# Editing a minibinder against Peptidase P60

The target is Peptidase P60 from Hyphomicrobiales, possibly a single domain of it: MMDRADPARVIAVARSFLATPYRHQASCPGAGADCLGLVRAVWRDIVGPEPEGFRAYARDWAETLGEERLMDLARRHLLPRSGAAEPGDILLLRWRRGLPASHLVILCGPSVIIHAADPVGVVAVPLGPWKKRIAGVFSFPARSVPRHPS

The starting binder is a 92-residue miniprotein: MEEYVITDESFREALKLFAKALGDKELLKLVEKSDSIDEPFDYFIDIEYAENFNDEYRERIRKKLEEKAKNNPAVRYLIKLFEEQIKYKRKQ

Predicted structure:
Amino acid sequence: MMDRADPARVIAVARSFLATPYRHQASCPGAGADCLGLVRAVWRDIVGPEPEGFRAYARDWAETLGEERLMDLARRHLLPRSGAAEPGDILLLRWRRGLPASHLVILCGPSVIIHAADPVGVVAVPLGPWKKRIAGVFSFPARSVPRHPS
Amino acid sequence: MEEYVITDESFREALKLFAKALGDKELLKLVEKSDSIDEPFDYFIDIEYAENFNDEYRERIRKKLEEKAKNNPAVRYLIKLFEEQIKYKRKQ
Repeated sequence: MMDRADPARVIAVARSFLATPYRHQASCPGAGADCLGLVRAVWRDIVGPEPEGFRAYARDWAETLGEERLMDLARRHLLPRSGAAEPGDILLLRWRRGLPASHLVILCGPSVIIHAADPVGVVAVPLGPWKKRIAGVFSFPARSVPRHPS
Repeated sequence: MEEYVITDESFREALKLFAKALGDKELLKLVEKSDSIDEPFDYFIDIEYAENFNDEYRERIRKKLEEKAKNNPAVRYLIKLFEEQIKYKRKQ
């Protein structure tokens, strides 16, 4: 199990991206980002080079064909968390049962999330309205030393 | 007001404006009576507007909120969520 990134650092980086305009498939803090693009930008700052799967997913929008592609991406690259969400965590949201999970947000305080929201951009909003829509809780991994195969 | 911060208060005001535009008396009642925005938001997200919603109805709602949306990021935020509901319904 990999260690998670420092939650305080995650929050500080996410806050630094506030007011970035919304732009579909973008991951350029200050210039444009979508919901995955925000997570990708935080990843690059905290973890390092982003996995190729993030770029591949960004080319294919998550809402197509009812597939759980964003959930699969999150499970593949982020650290699943058990228990209650804590500041610094990434929350994966689902609109309704039967639909794929389709939004990523970052919990940046006990009751505040930050996400890239079309058309307003990277914004801070209350957590409360989204609590019942949390489909998964994840954290960013810490930078790790490469493992040696035996 | 900072465009990138949507507070509980601004969110509540936007839900109230939306309730009035929709003519939804139950949503308006929830916005005015609830201690938090959680319950009226749950109602807003869960209600099946798609039954009575077509392109003309959607455009009327957008037009009623257009001036408020110019200077109110919470209104723009809710308009997008309203439109996402229809998008998901059409894909099913």

Every structure and binding effect described here is computed, not measured.

## Step 1: D42N

The D42N variant is predicted to bind more tightly than the starting design. In the binder's third helix, Asp42 forms salt bridges with the target's Lys132 and Arg133. Asparagine gives those up and instead hydrogen bonds to Arg133 and the backbone of Pro129. An amide can donate a hydrogen bond to a backbone carbonyl, which a carboxylate cannot, and that may explain the gain. This variant becomes the current lead.

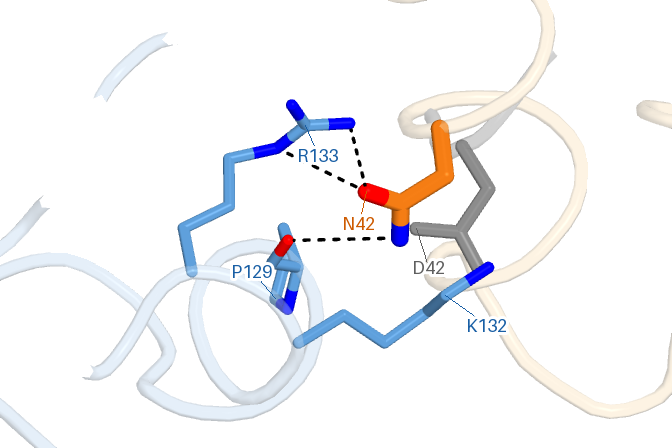
D42N, with the old side chain in gray, the new one in orange, and target residues Pro129, Lys132 and Arg133 in blue. Only one of the repeated predictions is pictured each time, with dashes for its possible hydrogen bonds; the discussion ignores those that don't recur across predictions.

## Step 2: Y4A, D38N, R76Y, L81A

With Y4A, D38N, R76Y and L81A, the predicted grip is far looser than the current lead's. Both alanines give up nonpolar contact: binder position 4 loses the target's Val123, and position 81, in the fifth helix, loses Trp130. Asn38 keeps its predecessor's contacts, while Tyr76 adds the target's Pro119. Lost packing is a plausible cause, though no one edit can be blamed. The set is dropped.

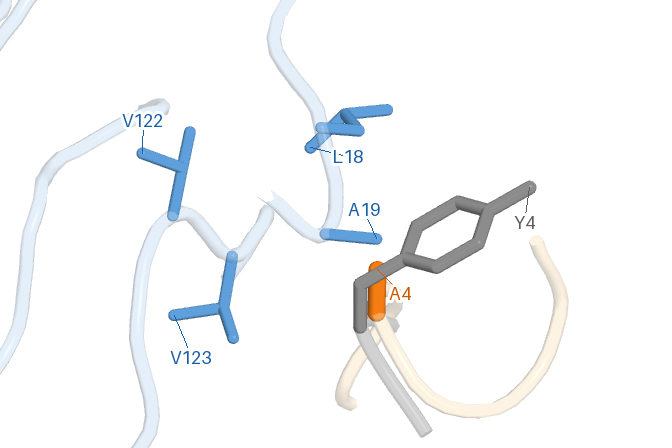
Y4A beside the target's Leu18, Ala19 and Val123.

## Step 3: I6V

In the I6V variant, the modelled interaction is weakened. Position 6, in the binder's N-terminal loop, keeps its backbone hydrogen bond to the target's Ala124 and its contact with Val125, and even adds Pro126. Farther away, binder Asp46 loses a hydrogen bond to the backbone of the target's Arg96. The local contacts don't explain the decline, and the current lead stands.

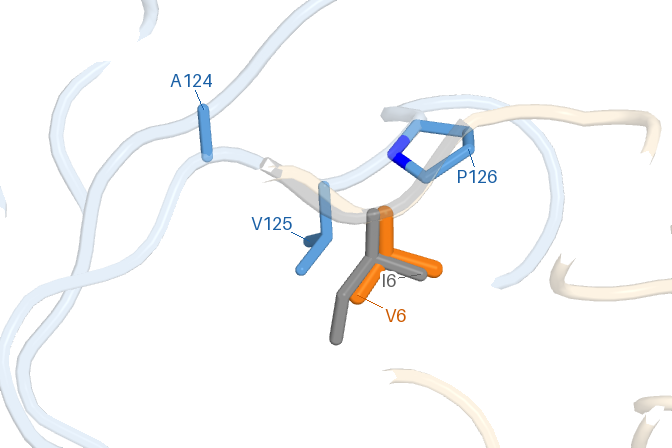
I6V beside the target's Ala124, Val125 and Pro126.

## Step 4: F11S, P73D, E84Q

For F11S, P73D and E84Q together, predicted binding strength shrinks sharply. Phe11, in the binder's first helix, rests on the target's Pro126 and Pro129, while serine holds on to neither. Gln84 only grazes the target's Trp95, and Asp73 sets a charge against its nonpolar Val120. Aromatic rings pair well with prolines, so losing Phe11 is one likely contributor. None of these edits is kept.

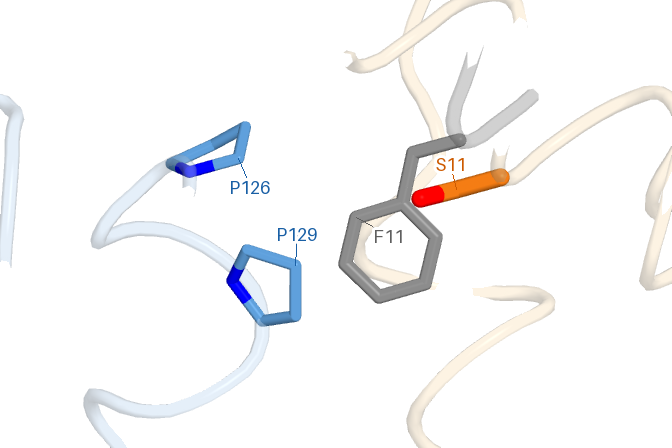
F11S beside the target's Pro126 and Pro129.

## Step 5: M1N, I6V, D38E, K80A

After M1N, I6V, D38E and K80A, the binder is expected to bind tighter. Asn1 brushes the target's Leu18 and Ala19, Val6 again reaches Pro126, and Glu38 keeps Gly128 but leaves Pro129. Ala80 surrenders the lysine's salt bridge to the target's Asp118. Elsewhere, the binder's Asp46 and Tyr49 engage Arg96 and its Tyr77 gains Val123, although Asn42 loses its bond to Pro129.

I6V was unfavorable alone, so either the other edits outweigh it or its effect depends on them. All four pass into the new lead.

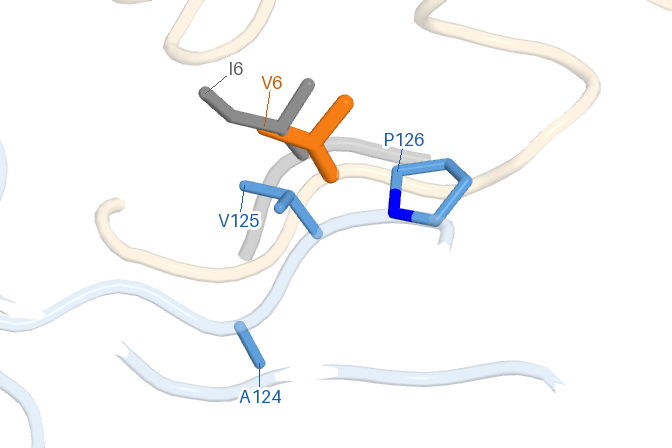
I6V with target residues Ala124, Val125 and Pro126.

## Step 6: E38D, Y49K, Y77Q, Y88L

The combination of E38D, Y49K, Y77Q and Y88L is predicted to be a much worse binder. Tyr77, in the binder's fifth helix, hydrogen bonds to the target's His115 and Trp130 while nestling against Ala117, Val123 and Val125. Glutamine retains only His115 and Val125, probably because it lacks the broad ring.

Lys49 loses contact with the target's like-charged Arg96, Leu88 cannot hydrogen bond to Ser102, and Asp38 still touches Gly128. Several losses may add up here, and the current lead stays.

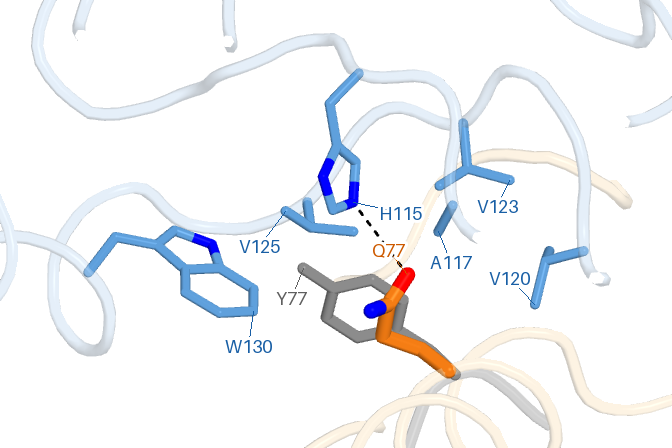
Y77Q among the target's His115, Ala117, Val123, Val125 and Trp130.

## Step 7: Y4V, I45G, Y77I

The variant carrying Y4V, I45G and Y77I is predicted to bind far less tightly than the current lead. Ile77 touches the target's Ala117 and Val120 but makes neither of tyrosine's hydrogen bonds, suggesting that nonpolar bulk alone is not enough there. Gly45 strips away the third helix's packing against the target's Trp95 and Arg133, and glycine also tends to destabilize helices. Val4 keeps only its backbone bond to Ala124. All three are discarded.

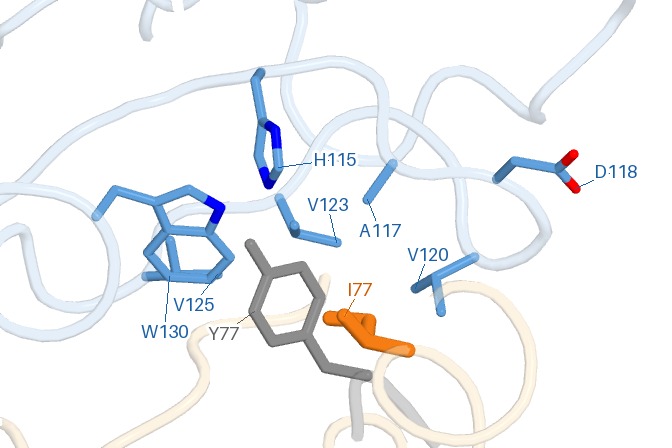
Y77I among the target's His115, Ala117, Val120 and Trp130.

## Step 8: Y88Q

The Y88Q variant's modelled grip is about the same as before. Near the end of the binder's fifth helix, glutamine still lies against the target's Trp95 but loses tyrosine's hydrogen bond to Ser102. That bond and the aromatic ring both appear dispensable. With no clear gain, the current lead keeps Tyr88.

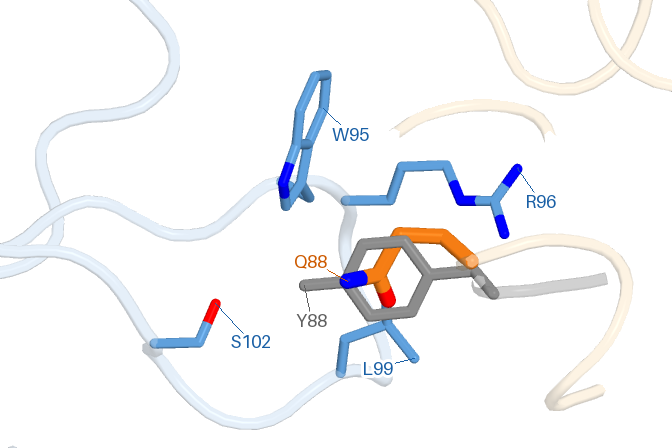
Y88Q beside the target's Trp95, Arg96, Leu99 and Ser102.

## Step 9: I37V, E38I, Y77W, K91R

With I37V, E38I, Y77W and K91R, the computed interaction is greatly weakened. The complex has no reliable modelled arrangement, so the new contacts cannot be read. In the current lead, binder Ile37 and Glu38 touch the target's Pro129 and Gly128, and Lys91 is peripheral. Tryptophan may be too large for Tyr77's site, and it lacks the hydroxyl, but this remains a guess. The edits are set aside.

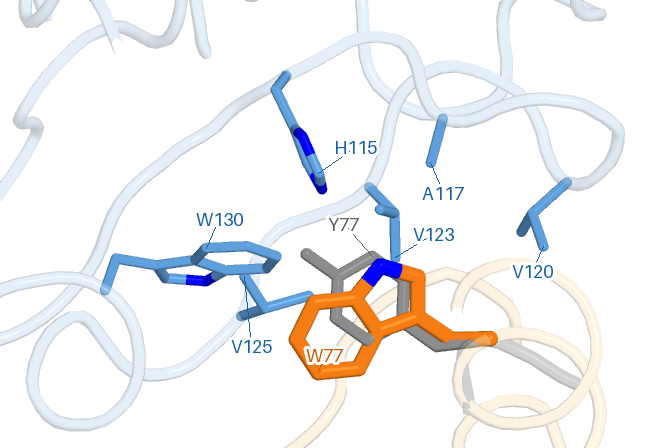
Y77W with the target's His115, Ala117, Val125 and Trp130.

## Step 10: Y4R, V6F, N42Q, Y49Q

For the Y4R, V6F, N42Q and Y49Q variant, expected binding strength falls steeply. The binder's N-terminal loop still looks well attached: Arg4 adds a hydrogen bond to the backbone of the target's Val120, and Phe6 trades Pro126 for Val123. However, the longer Gln42 touches Lys132 without bonding to Arg133, Gln49 leaves Arg96, and binder Tyr77 loses its bond to Trp130. These losses may outweigh the additions. The current lead is unchanged.

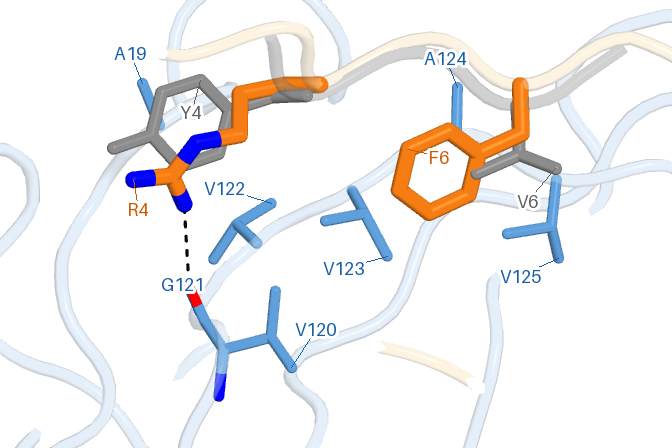
Y4R and V6F beside the target's Ala19, Val120, Val123, Ala124 and Val125.

## Step 11: D46E

After D46E, the binder is predicted to bind much as before. Asp46, in the loop after the third helix, forms a salt bridge with the target's Arg96, whereas glutamate finds no lasting partner. Binder Gln85 picks up a hydrogen bond to Arg96, so either that compensates or the exposed salt bridge is worth little. Asp46 stays.

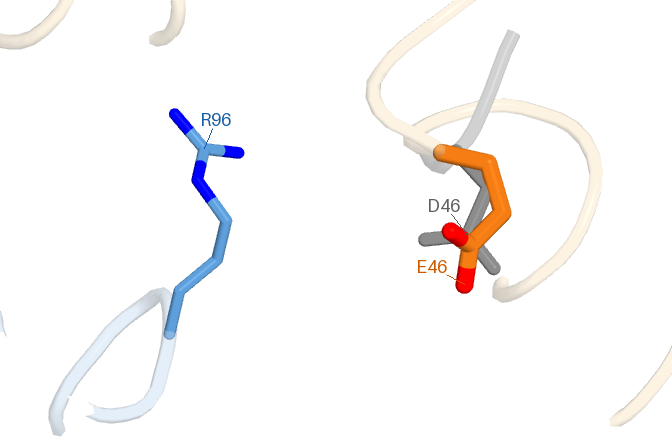
D46E beside the target's Arg96.

## Step 12: R76Q

R76Q is predicted to make a worse binder. Both arginine and glutamine at this fifth-helix position merely skim the target's Val120. Elsewhere, binder Asp46 switches from the target's Arg96 to Arg133, and Tyr77 gains packing against Trp130. These contacts offer no clear explanation, and Arg76 is retained.

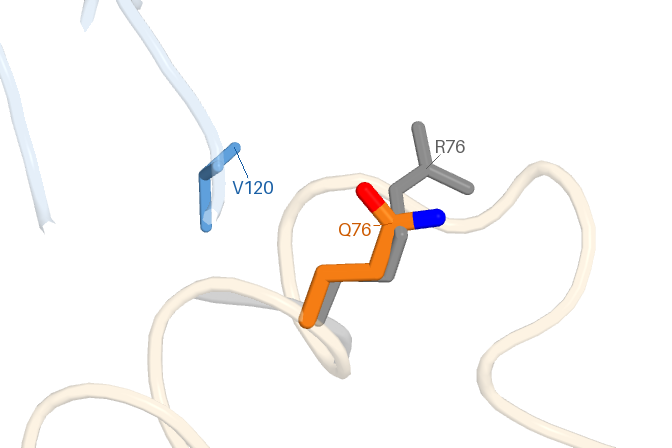
R76Q beside the target's Val120.

## Step 13: Y4G

The Y4G variant is predicted to bind about as tightly as the current lead. Glycine loses the ring's contacts with the target's Ala19 and Val123, but the backbone hydrogen bond to Ala124 survives. The side chain therefore seems to contribute little, which suggests that the large losses in steps 2 and 7 owe more to the accompanying edits. The current lead keeps Tyr4.

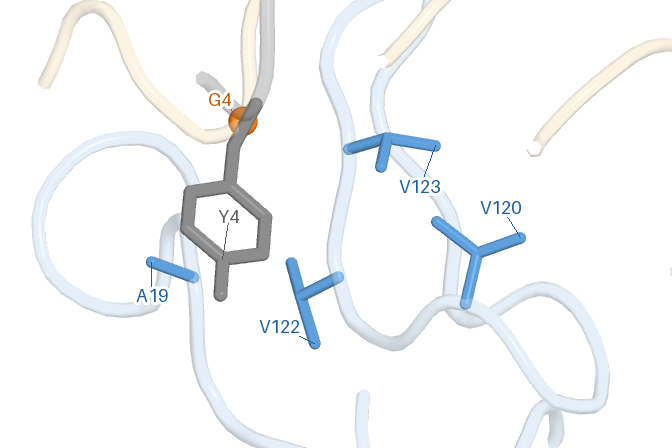
Y4G beside the target's Ala19 and Val123.

## Step 14: Y49D, Q85A, Y88Q

With Y49D, Q85A and Y88Q, the modelled grip tightens. Binder Gln88 gives up the bond to the target's Ser102 but now lies against Trp95, Arg96 and Leu99. Asp49 lets go of Arg96, and Ala85, like the glutamine it replaces, only grazes Trp95. Binder Asp46 turns to Arg133, while Lys89 meets Arg96 despite their like charges.

Y88Q was neutral alone, so the gain seems to need at least one other edit, perhaps to let the helix end settle against the target's loop. All three enter the new lead.

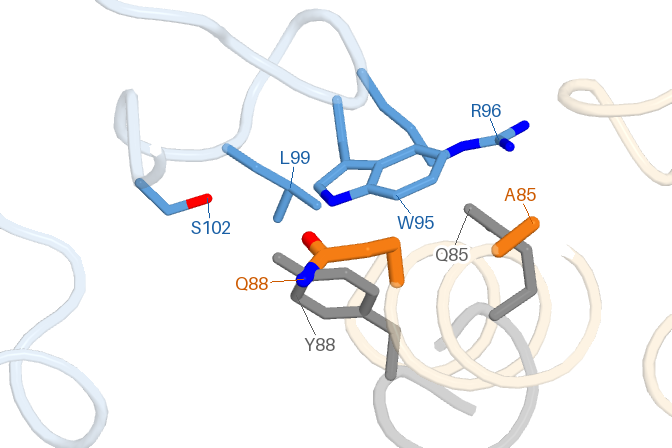
Y88Q and Q85A beside the target's Trp95, Arg96, Leu99 and Ser102.

## Step 15: V6I, N42D, I45M, A80K

In the V6I, N42D, I45M and A80K variant, the predicted interaction is much weaker. Three of these edits restore starting residues. Binder Asp42 regains its salt bridges to the target's Lys132 and Arg133, Lys80 regains Asp118, and Ile6 loses Pro126. Met45 keeps Trp95 but loses both Arg133 and the hydrogen bond to Arg96's backbone, and Asp46 parts from Arg133 too. The restored charge pairs apparently cannot make up for the other changes. The set is dropped.

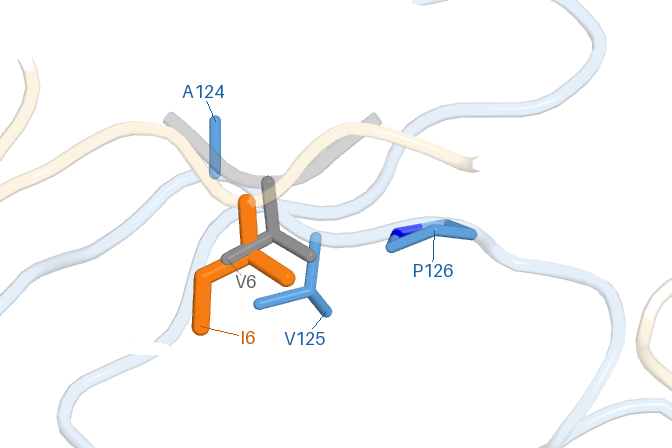
V6I beside the target's Ala124, Val125 and Pro126.

## Step 16: I37V

For I37V, computed binding strength holds about steady. Valine in the binder's third helix touches the target's Pro129 just as isoleucine does, so the extra carbon seems unnecessary. Although tested in a different background, this makes I37V an unlikely cause of the collapse in step 9. Ile37 remains.

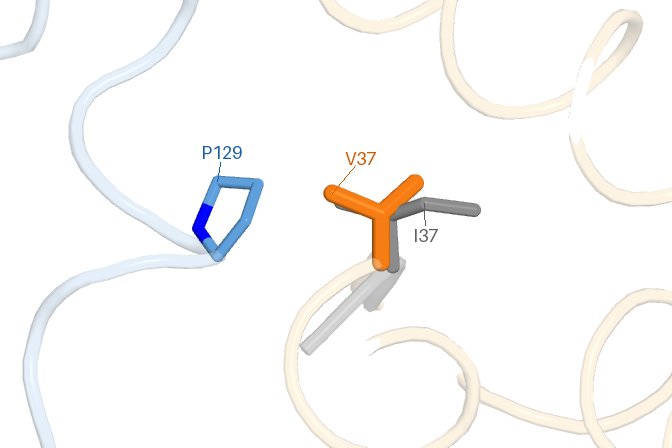
I37V beside the target's Pro129.

## Step 17: Y4M, E38W, Q92Y

After Y4M, E38W and Q92Y, the binder is expected to bind more loosely. Met4 adds the target's Val120, and Trp38 presses on Pro129 and Lys132, which glutamate only brushed. At the binder's C-terminus, Gln92 hydrogen bonds to the target's Arg96 and the backbone of Arg97, whereas tyrosine keeps only the contact with Leu99. The added packing may not repay those polar losses, and the edits are not kept.

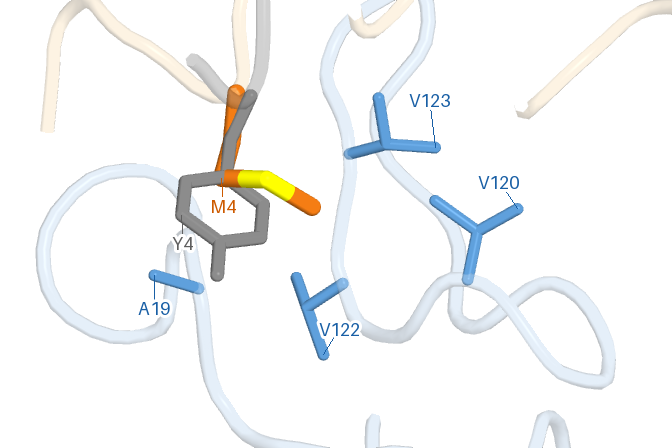
Y4M beside the target's Ala19, Val120 and Val123.

## The best design

The best design comes from step 14 and carries M1N, I6V, D38E, D42N, Y49D, K80A, Q85A and Y88Q. It is predicted to bind far better than the start, with a confidently modelled interface.

Its sequence is: NEEYVVTDESFREALKLFAKALGDKELLKLVEKSDSIEEPFNYFIDIEDAENFNDEYRERIRKKLEEKAKNNPAVRYLIALFEEAIKQKRKQ

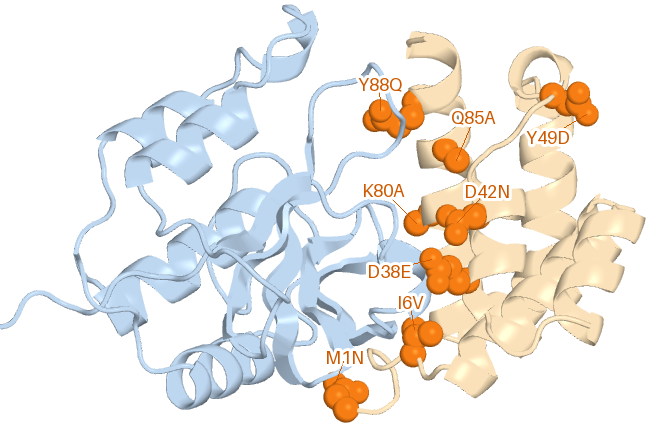
The final complex, with the target in pale blue, the binder in pale orange and side chains that differ from the start as orange spheres.

## What this target wants

The predictions favor tyrosine at binder position 77, where it combines nonpolar packing with hydrogen bonds to the target's His115 and Trp130. They also favor hydrophobic residues around it: Phe11 against the target's Pro126 and Pro129, Phe41 against Pro129 and Trp130, Ile45 against Trp95 and Arg133, and Leu81 between the two tryptophans. Every variant replacing residue 11, 45, 77 or 81 fares far worse, though always with other edits present, and Phe41 is never varied.

Along the target's strand at Ala124, the binder pairs through the backbone of positions 4 and 6. The side chain at 4 appears optional, and the preference at 6 may depend on context. Either isoleucine or valine serves at 37.

Near the target's basic loops, the models favor neutral amides. Asn42 beside Arg133 is the only edit that improves predicted binding on its own, while Gln88 and Gln92 line the loop around Arg96 in the best design. Arg76 is also worth keeping, for reasons the contacts don't reveal.

The predictions argue against hollowing out the hydrophobic contacts, replacing Tyr77, or adding salt bridges for their own sake, since two of the three improvements give up such bridges.